Q: What are the target and the starting design, and how do they sit together?

Target, a bacterial phosphatidylethanolamine-binding protein: MEAMKISSPAFAHNQQIPSRYTCDGDDINPPLHIENIPAGTKSLALIVEDPDAPSGLWVHWLLWNIAPHQAEIGENSSPKEAMAGRNDFRRTAYGGPCPPSGSHRYIFRLFALDRLLPLAGGSSKQQLEAAMEGHVLGSAQLIGLYSRQ

Starting design, a 64-residue minibinder: QVSPAEAYEMFQEILRSIDDRDKALAHLEHFYHYVKARVKLNPDNEEFYRVLREAEREIEELKQ

Backbone model:
């Protein structure tokens, strides 16, 4: 049985995110592919964050209640029924990599959940993590790198 | 794409929502670099320059 996987046709794991998906380009979410979703999954959640930010952690995108059969998320789009949370740009839309200096890691963390979350749109990462506690069936991550010129 | 009006709203929300001076500075510094990228990509749009200058001013005030 293969483990759950998240990948992108736009960049490989541990490779550079194209500038199109960053503050230096169109600032839109990259395309994402999802494979091997665990049996019993009722919803998916996605957390995109930069652990290398000067402030400690920078949240770029929060989604939950993604349909459990979602095989892909297209570029510049959100799954129709998903809820979006408030990121550190103070928005619910994806905010792209914009490291002030150096090369940062951008971690796309995918979670398979055994339920839909009763969590209102605009909720914080902290609220999302609290709502997921005890409900995670599996997880996967994709890491992209970005540095500015 | 974030518009100048949306960027200004982001700036205002940072000021309203973060009480800790050091966290506010870190957040505004990150925001400043984000708007600077918008200015670079939209050199004829003076509204982005205005947002950039306001963020710069607030960063300086918080450092005092």
């Amino acid at each position: 049985m293969e483990a759950m996987k998240i990948s992108s046709p736009a960049f490989a794991h541990n490779q550079q995110i194209p500038s199109r998906y960053t503050c230096d380009g169109d600032d839109i979410n990259p395309p994402l592919h999802i494979e091997n979703i665990p049996a019993g999954t009722k919803s998916l959640a996605l957390i995109v964050e930069d652990p290398d930010a000067p402030s400690g952690l920078w949240v770029h995108w929060l989604l939950w209640n993604i349909a459990p059969h979602q095989a892909e998320i297209g570029e510049n789009s959100s799954p129709k029924e998903a809820m979006a949370g408030r990121n550190d740009f103070r928005r619910t839309a994806y905010g792209g990599p914009c490291p002030p200096s150096g090369s940062h890691r951008y971690i796309f963390r995918l979670f398979a959940l055994d339920r839909l979350l009763p969590l209102a749109g605009g909720s914080s990462k902290q609220q999302l993590e609290a709502a997921m506690e005890g409900h995670v069936l599996g997880s996967a991550q994709l890491i992209g790198l970005y540095s500015r010129q | 794409q974030v518009s100048p009006a949306e960027a200004y709203e982001m700036f205002q929300e940072i000021l309203r929502s973060i009480d800790d001076r050091d966290k506010a500075l870190a957040h505004l510094e990150h925001f400043y670099h984000y708007v600077k990228a918008r200015v670079k990509l939209n050199p004829d749009n003076e509204e982005f320059y205005r947002v950039l200058r306001e963020a710069e001013r607030e960063i300086e005030e918080l450092k005092q």

A: All structures and binding effects here are predictions from modelled interfaces, not measurements. The binder lays two helices on a site made mostly of loops. On helix 1, Met10 rests on target Phe89 and Arg91, while Glu13 forms a salt bridge with target Arg86. On helix 2, His27 and His30 cover target Trp58. Binder Tyr34 lies against the target's Cys23, Phe89 and Cys98 and hydrogen-bonds to its Asp27, with binder Arg38 and Leu41 further along the same acidic loop.

Q: What does Q1L/R38E do?

A: The mutant is expected to be a much weaker binder than the start. Binder Gln1 only grazed the target, but Arg38 hydrogen-bonded to the backbone of target Cys23 and Gly25. No reliable pose emerges. The acidic loop may repel glutamate, though either replacement could be responsible.

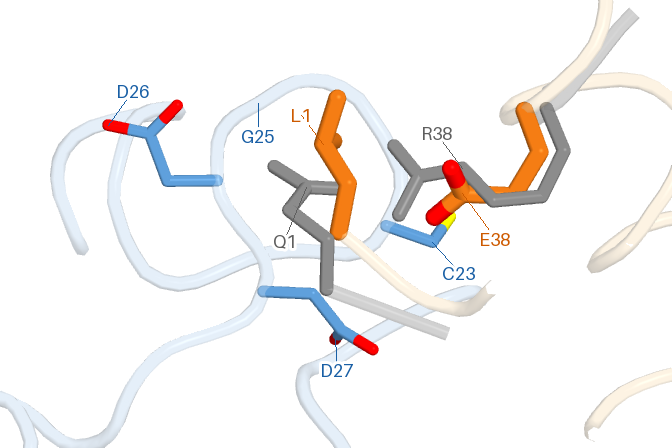
R38E and Q1L laid onto the earlier pose near target Cys23, Gly25, Asp26 and Asp27, with old side chains gray, new ones orange and target residues blue. Each close-up shows one of several predicted models, with close polar atoms joined by dashes; the discussion ignores those that don't recur across predictions.

Q: And Y34F?

A: Expect a weaker binder than the start. Phenylalanine lacks the hydroxyl that bonded to target Asp27, and it only skims target Cys23 and Cys98. That hydrogen bond probably helps seat the ring.

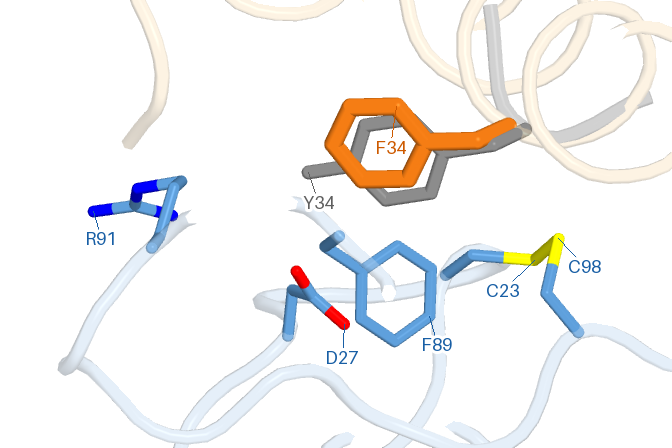
Y34F with target Cys23, Asp27, Phe89, Arg91 and Cys98.

Q: How does R38Y fare?

A: It is predicted to bind much more weakly than the start. Where arginine bonded to the backbone of target Cys23 and Gly25, tyrosine leaves no dependable pose to inspect. A stiff, bulky ring may fit this loop poorly.

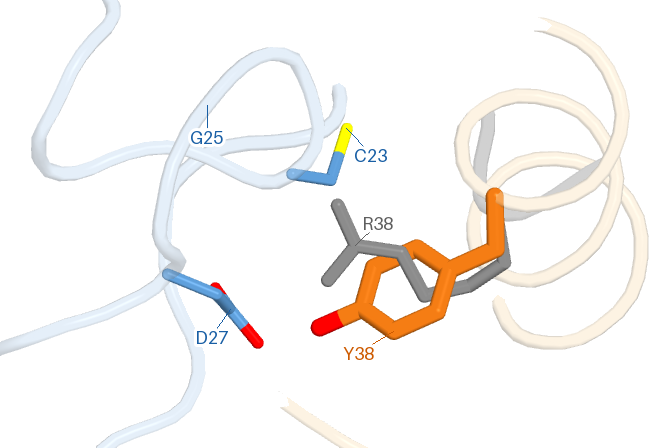
R38Y with target Cys23, Gly25 and Asp27.

Q: What about M10D?

A: A much stronger binder is expected, and it becomes the best design so far. Methionine lay on target Phe89 and Arg91, whereas aspartate forms salt bridges with target Arg86 and Arg90. The pose shifts, bringing binder Phe11 onto target Trp58 and Arg90, while binder Ser17 and His27 give up their earlier hydrogen bonds. Matching the charge of this arginine-rich loop plausibly drives the gain.

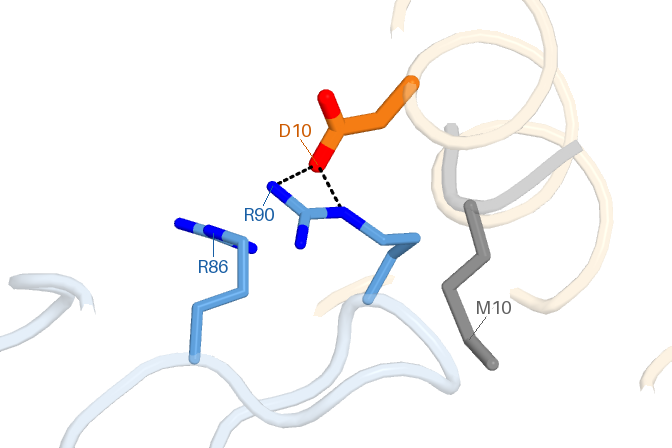
M10D with target Arg86 and Arg90, the old binder laid onto the new pose.

Q: What happens with V2A/A7S/D10F/F31M?

A: This should be a much weaker binder than the M10D design. Binder Phe10 still leans on target Arg90 but cannot form salt bridges, and binder Phe11 and Ile14 leave that arginine. Binder Met31 keeps the contact with target Phe89 and adds Trp58, while positions 2 and 7 remain marginal. The lost charge is a likely cause, but it is not isolated.

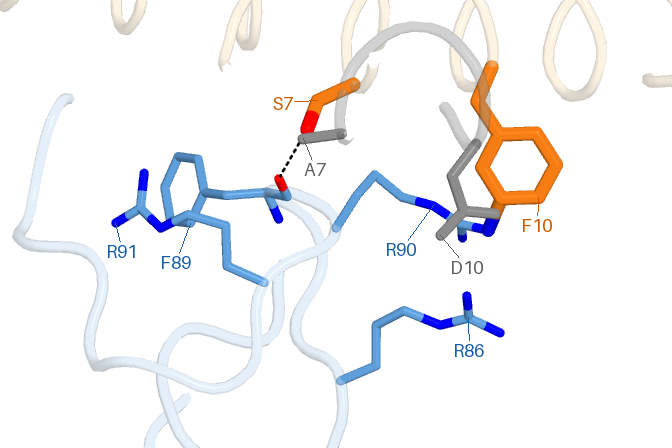
D10F and A7S with target Arg86, Phe89, Arg90 and Arg91.

Q: And Q1L alone?

A: The prediction is a much weaker binder than the best design so far. Glutamine merely brushed the target around Arg91, and leucine makes no lasting contact. Binder Asp10 loses its salt bridge to target Arg90, and binder Phe11 leaves target Trp58 and Arg90. The contacts at position 1 do not explain why.

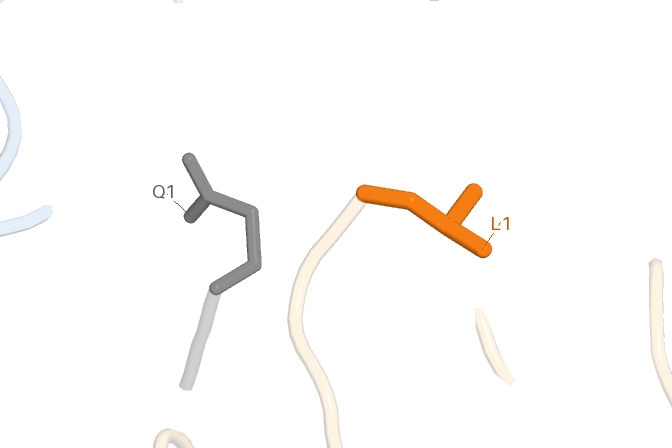
Q1L, the old binder laid onto the new pose, with no target residue close enough to draw.

Q: What comes of H27A/L41R?

A: The pair is expected to make a stronger binder, and both replacements are carried forward. Binder Ala27 still touches target Trp58 but lacks histidine's hydrogen bond to target Ser55. Leucine at 41 simply rested on the acidic loop, while arginine forms a salt bridge with target Asp27 and takes over the backbone bonds to Cys23 and Gly25 from binder Arg38. The added charge suits that loop, though credit belongs to the pair.

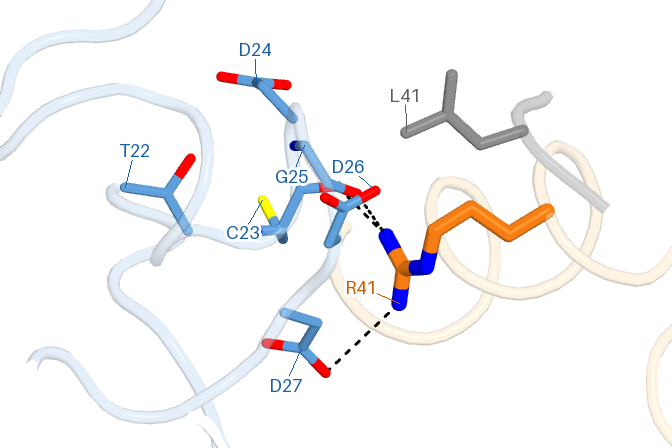
L41R with the target loop from Thr22 to Asp27.

Q: How does H33F compare?

A: Predicted binding is about the same, so His33 stays. Histidine grazed target Cys98 and Arg148, and phenylalanine settles on target Pro100. Binder Arg38 regains its backbone bonds as Arg41 loses the one to target Cys23, with no evident net benefit.

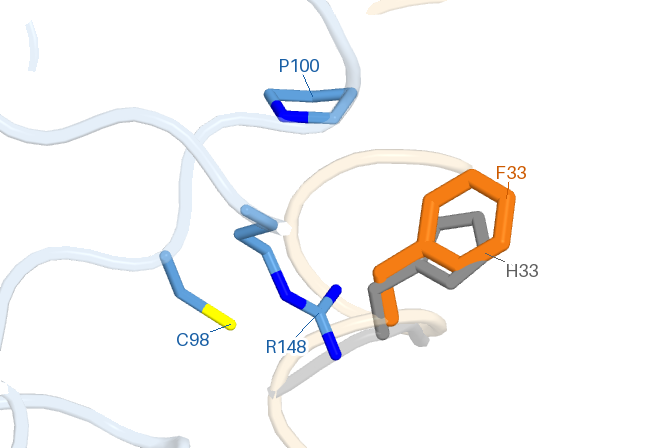
H33F with target Cys98, Pro100 and Arg148.

Q: And R38K?

A: It should be about as strong a binder as the best design so far, which keeps Arg38. That arginine sat near the like-charged target Arg91, whereas lysine pairs with target Asp27. Binder Arg41 turns to target Asp26, and binder Tyr34 loses its hydrogen bond to target Arg91. The gains and losses appear to cancel.

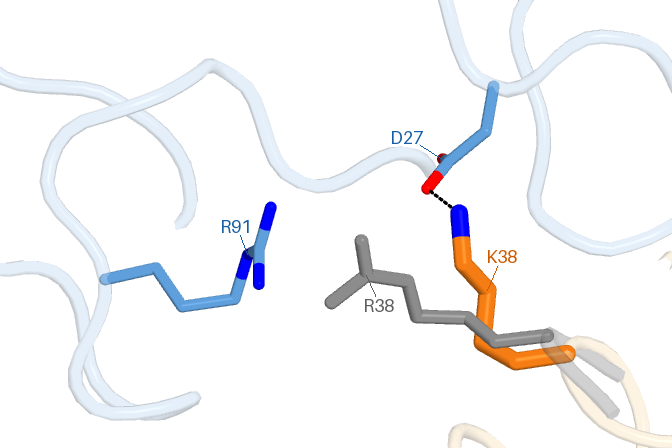
R38K with target Asp27 and Arg91.

Q: What does V2F/I14F/F31Y/Y34F give?

A: A much weaker binder than the best design so far is expected. Binder Phe34 loses tyrosine's hydrogen bonds to target Asp27 and Arg91, along with its hold on Cys23 and Cys98. Binder Phe14 only skims target Arg90, where isoleucine sat snugly. Position 31 stays on target Phe89, and position 2 stays peripheral. Y34F was already unfavorable alone, but the others may contribute.

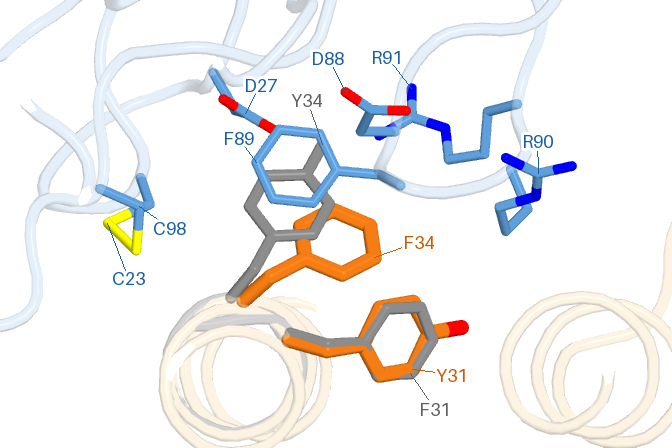
Y34F and F31Y with target Cys23, Asp27, Asp88, Phe89, Arg90, Arg91 and Cys98.

Q: What about A37I?

A: This mutant is predicted to be a much weaker binder. Isoleucine keeps alanine's contact with target Cys23 and reaches target Arg148, but binder Ala27, His30 and Tyr34 lose contact with target Trp58, Phe89 and Gly95, respectively. The branched side chain may prop helix 2 out of position.

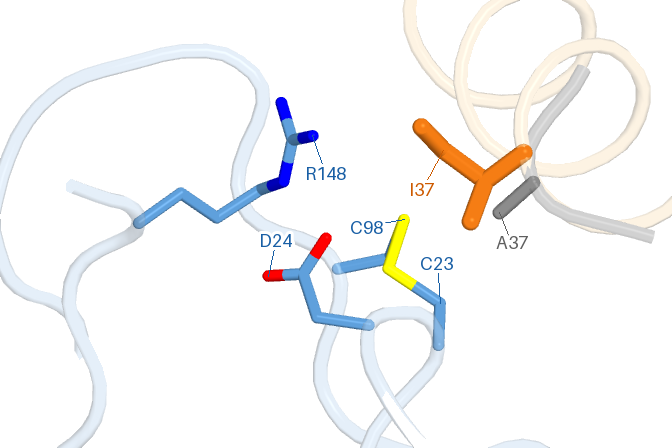
A37I with target Cys23, Asp24, Cys98 and Arg148.

Q: And F11W?

A: Expect a much weaker binder than the best design so far. Phenylalanine nestled against target Trp58 and Arg90, but tryptophan finds no stable contact, and binder Asp10 loses its salt bridge to that arginine. The larger ring probably does not fit the same space.

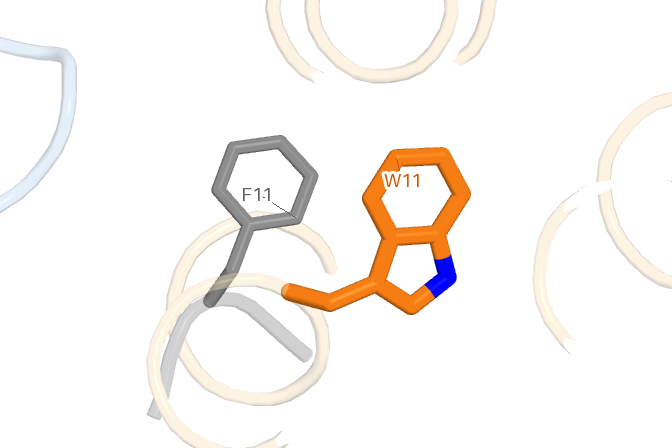
F11W, the old binder laid onto the new pose, with no target residue close enough to draw.

Q: How does A37I/R38V fare?

A: It should bind much more weakly than the best design so far. Binder Ile37 stays on target Cys23. Position 38 trades its place beside target Arg91 for Cys23 and Asp27, and binder Arg41 no longer lies against that aspartate. A37I alone also brought a large predicted loss, so valine's own effect is unclear.

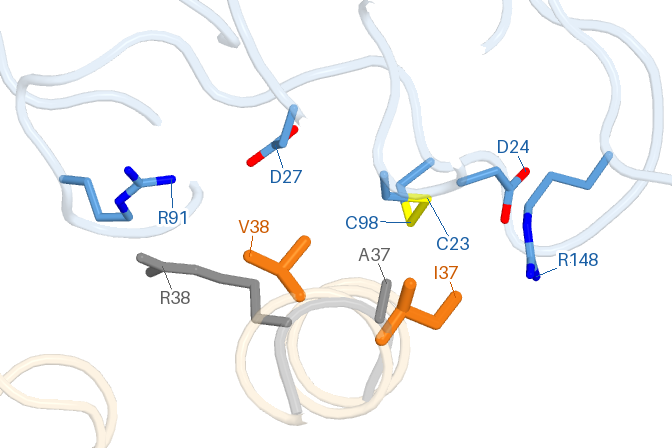
A37I and R38V with target Cys23, Asp24, Asp27, Arg91, Cys98 and Arg148.

Q: What does A7R do?

A: The expected result is a much weaker binder. Like alanine, arginine only brushes target Phe89 and Arg90, and it also nears Arg91. Binder His30 and Tyr34 lose contact with target Phe89 and Gly95, respectively. A long, positive side chain may be unwelcome beside the target's arginines.

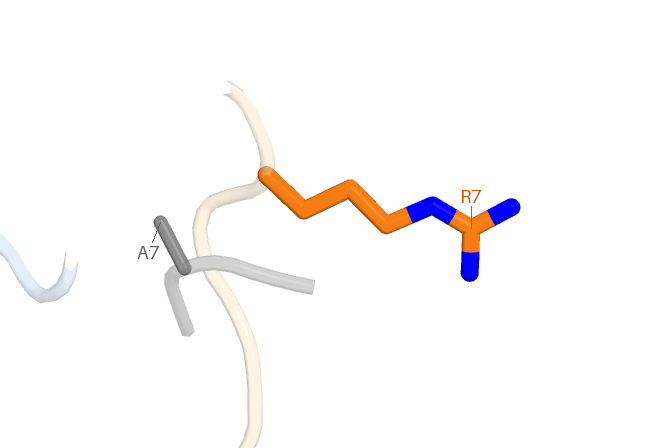
A7R, the old binder laid onto the new pose, with no target residue close enough to draw.

Q: And Y34L/R41K?

A: Together they are expected to give a much weaker binder. No trustworthy pose remains. Leucine lacks the ring and hydroxyl with which binder Tyr34 engaged target Asp27, Phe89 and Arg91. Lysine keeps the charge of binder Arg41 but is less able to bond to several points along the acidic loop. Their effects cannot be separated.

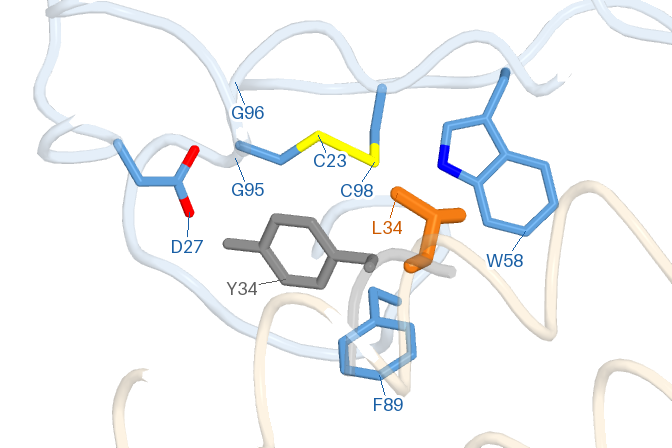
Y34L with target Cys23, Asp27, Trp58, Phe89, Gly95, Gly96 and Cys98.

Q: What happens with E46A/E47D/Y49H/E58D?

A: This is expected to be a stronger binder, and it becomes the best design so far with all its replacements. They lie on the binder's helix 3, with no lasting target contact before or after. Elsewhere, binder Ala7 settles on target Arg90 and binder Arg38 bonds to the backbone of target Cys23, while some helix 2 packing is lost. The effect is presumably indirect, and the contacts do not explain it.

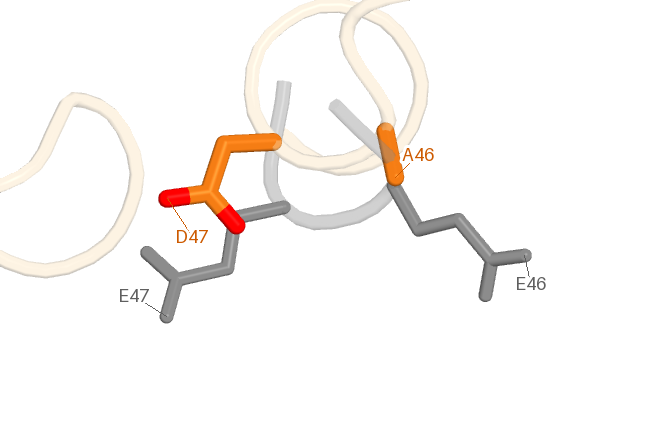
E46A and E47D, with no target residue close enough to draw.

Q: What about K23M/A27P/H30N/F31W?

A: A weaker binder than the new best design is predicted. At position 30, asparagine bonds to target Ser55 but loses histidine's contact with target Pro100 and its bond to the Cys98 backbone. Binder Pro27 touches target Ser55 and Trp58, though proline can distort a helix. Binder Trp31 stays on target Phe89, binder Met23 makes no steady contact, and binder Phe11 leaves target Trp58 and Arg90. No single replacement can be blamed.

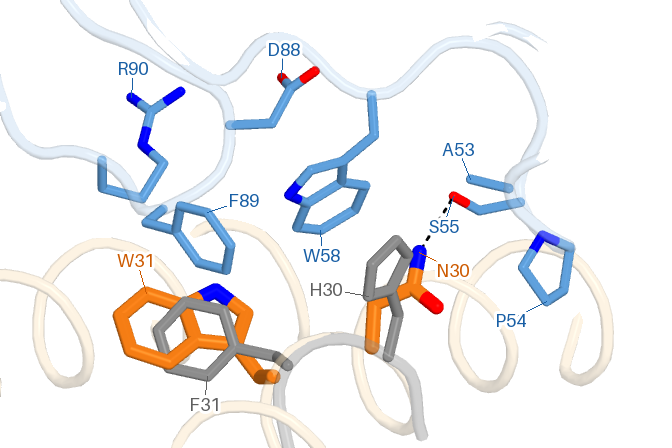
H30N and F31W with target Ala53, Pro54, Ser55, Trp58, Asp88, Phe89 and Arg90.

Q: And R38W?

A: It is expected to be a weaker binder. Arginine bonded to the backbone of target Cys23 and Gly25 and paired with Asp27, whereas tryptophan rests on target Arg91. Binder Arg41 picks up the Cys23 bond but loses its salt bridge to target Asp26. As with tyrosine, a large ring seems ill suited here.

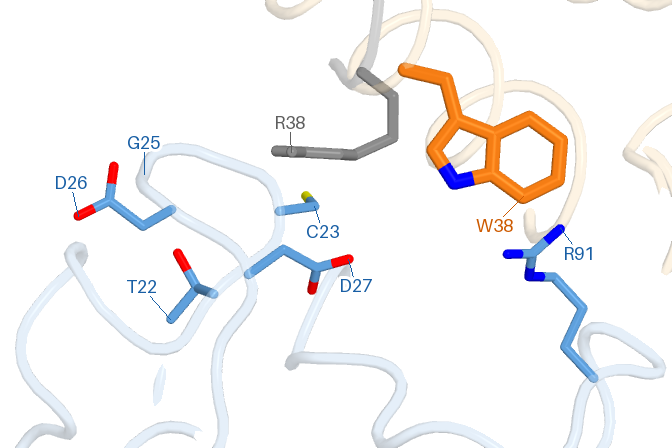
R38W with target Thr22, Cys23, Gly25, Asp26, Asp27 and Arg91.

Q: How does R38N compare?

A: Expected binding is essentially unchanged, so Arg38 stays. Asparagine keeps none of arginine's contacts, but binder Arg41 moves from target Asp26 to pair with Asp27 and bond to the Cys23 backbone. Arg41 apparently can cover for a smaller polar residue at 38.

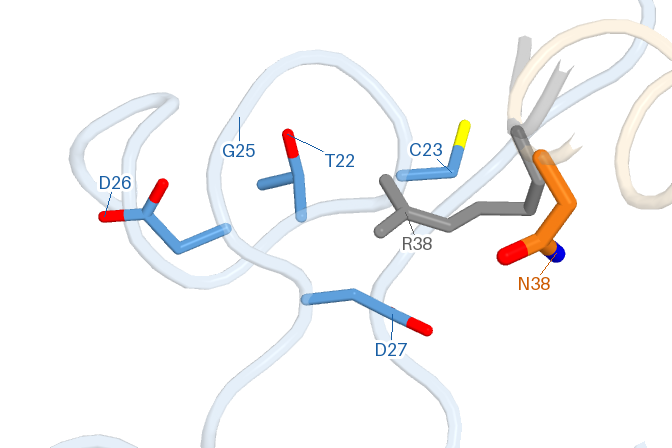
R38N with target Thr22, Cys23, Gly25, Asp26 and Asp27.

Q: Which design is best overall?

A: The one combining M10D, H27A/L41R and E46A/E47D/Y49H/E58D. It has a confidently modelled interface and is expected to be a much stronger binder than the start.

Final design: QVSPAEAYEDFQEILRSIDDRDKALAALEHFYHYVKARVKRNPDNADFHRVLREAERDIEELKQ

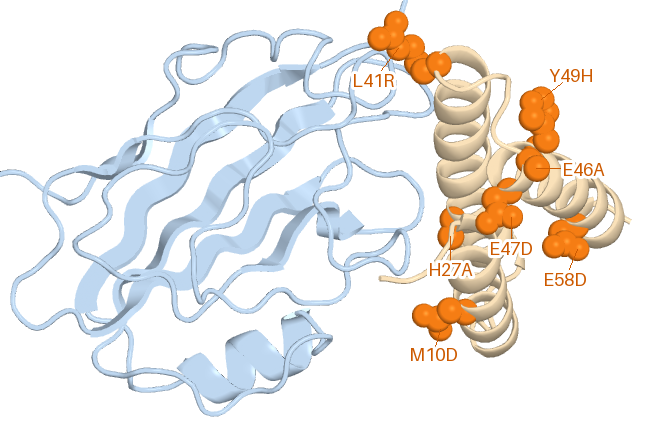
The whole final complex, target pale blue and binder pale orange, with side chains that differ from the start as orange spheres.

Q: What does this target want from a binder?

A: The predictions favor opposite charges for its two charged loops. Facing target Arg86 and Arg90, they favor aspartate at binder position 10, supported by Phe11 against target Trp58 and Arg90, with Ala7 and Ile14 alongside. Facing target Asp24 to Asp27, they favor Arg41, although it was only introduced together with H27A. Position 38 shares that loop and, with Arg41 present, accepts arginine, lysine or asparagine.

Between these regions, the predictions favor Tyr34, whose ring packs among target Cys23, Phe89 and Cys98 while its hydroxyl bonds to the target, and a small alanine at 37. Binder His30 and Phe31 complete the interface, though neither was varied alone, and position 33 takes histidine or phenylalanine.

They disfavor tryptophan at 11, arginine at 7, isoleucine at 37, large aromatic rings at 38 and loss of the hydroxyl at 34. Leucine at position 1 is also best avoided, even though that position hardly meets the target.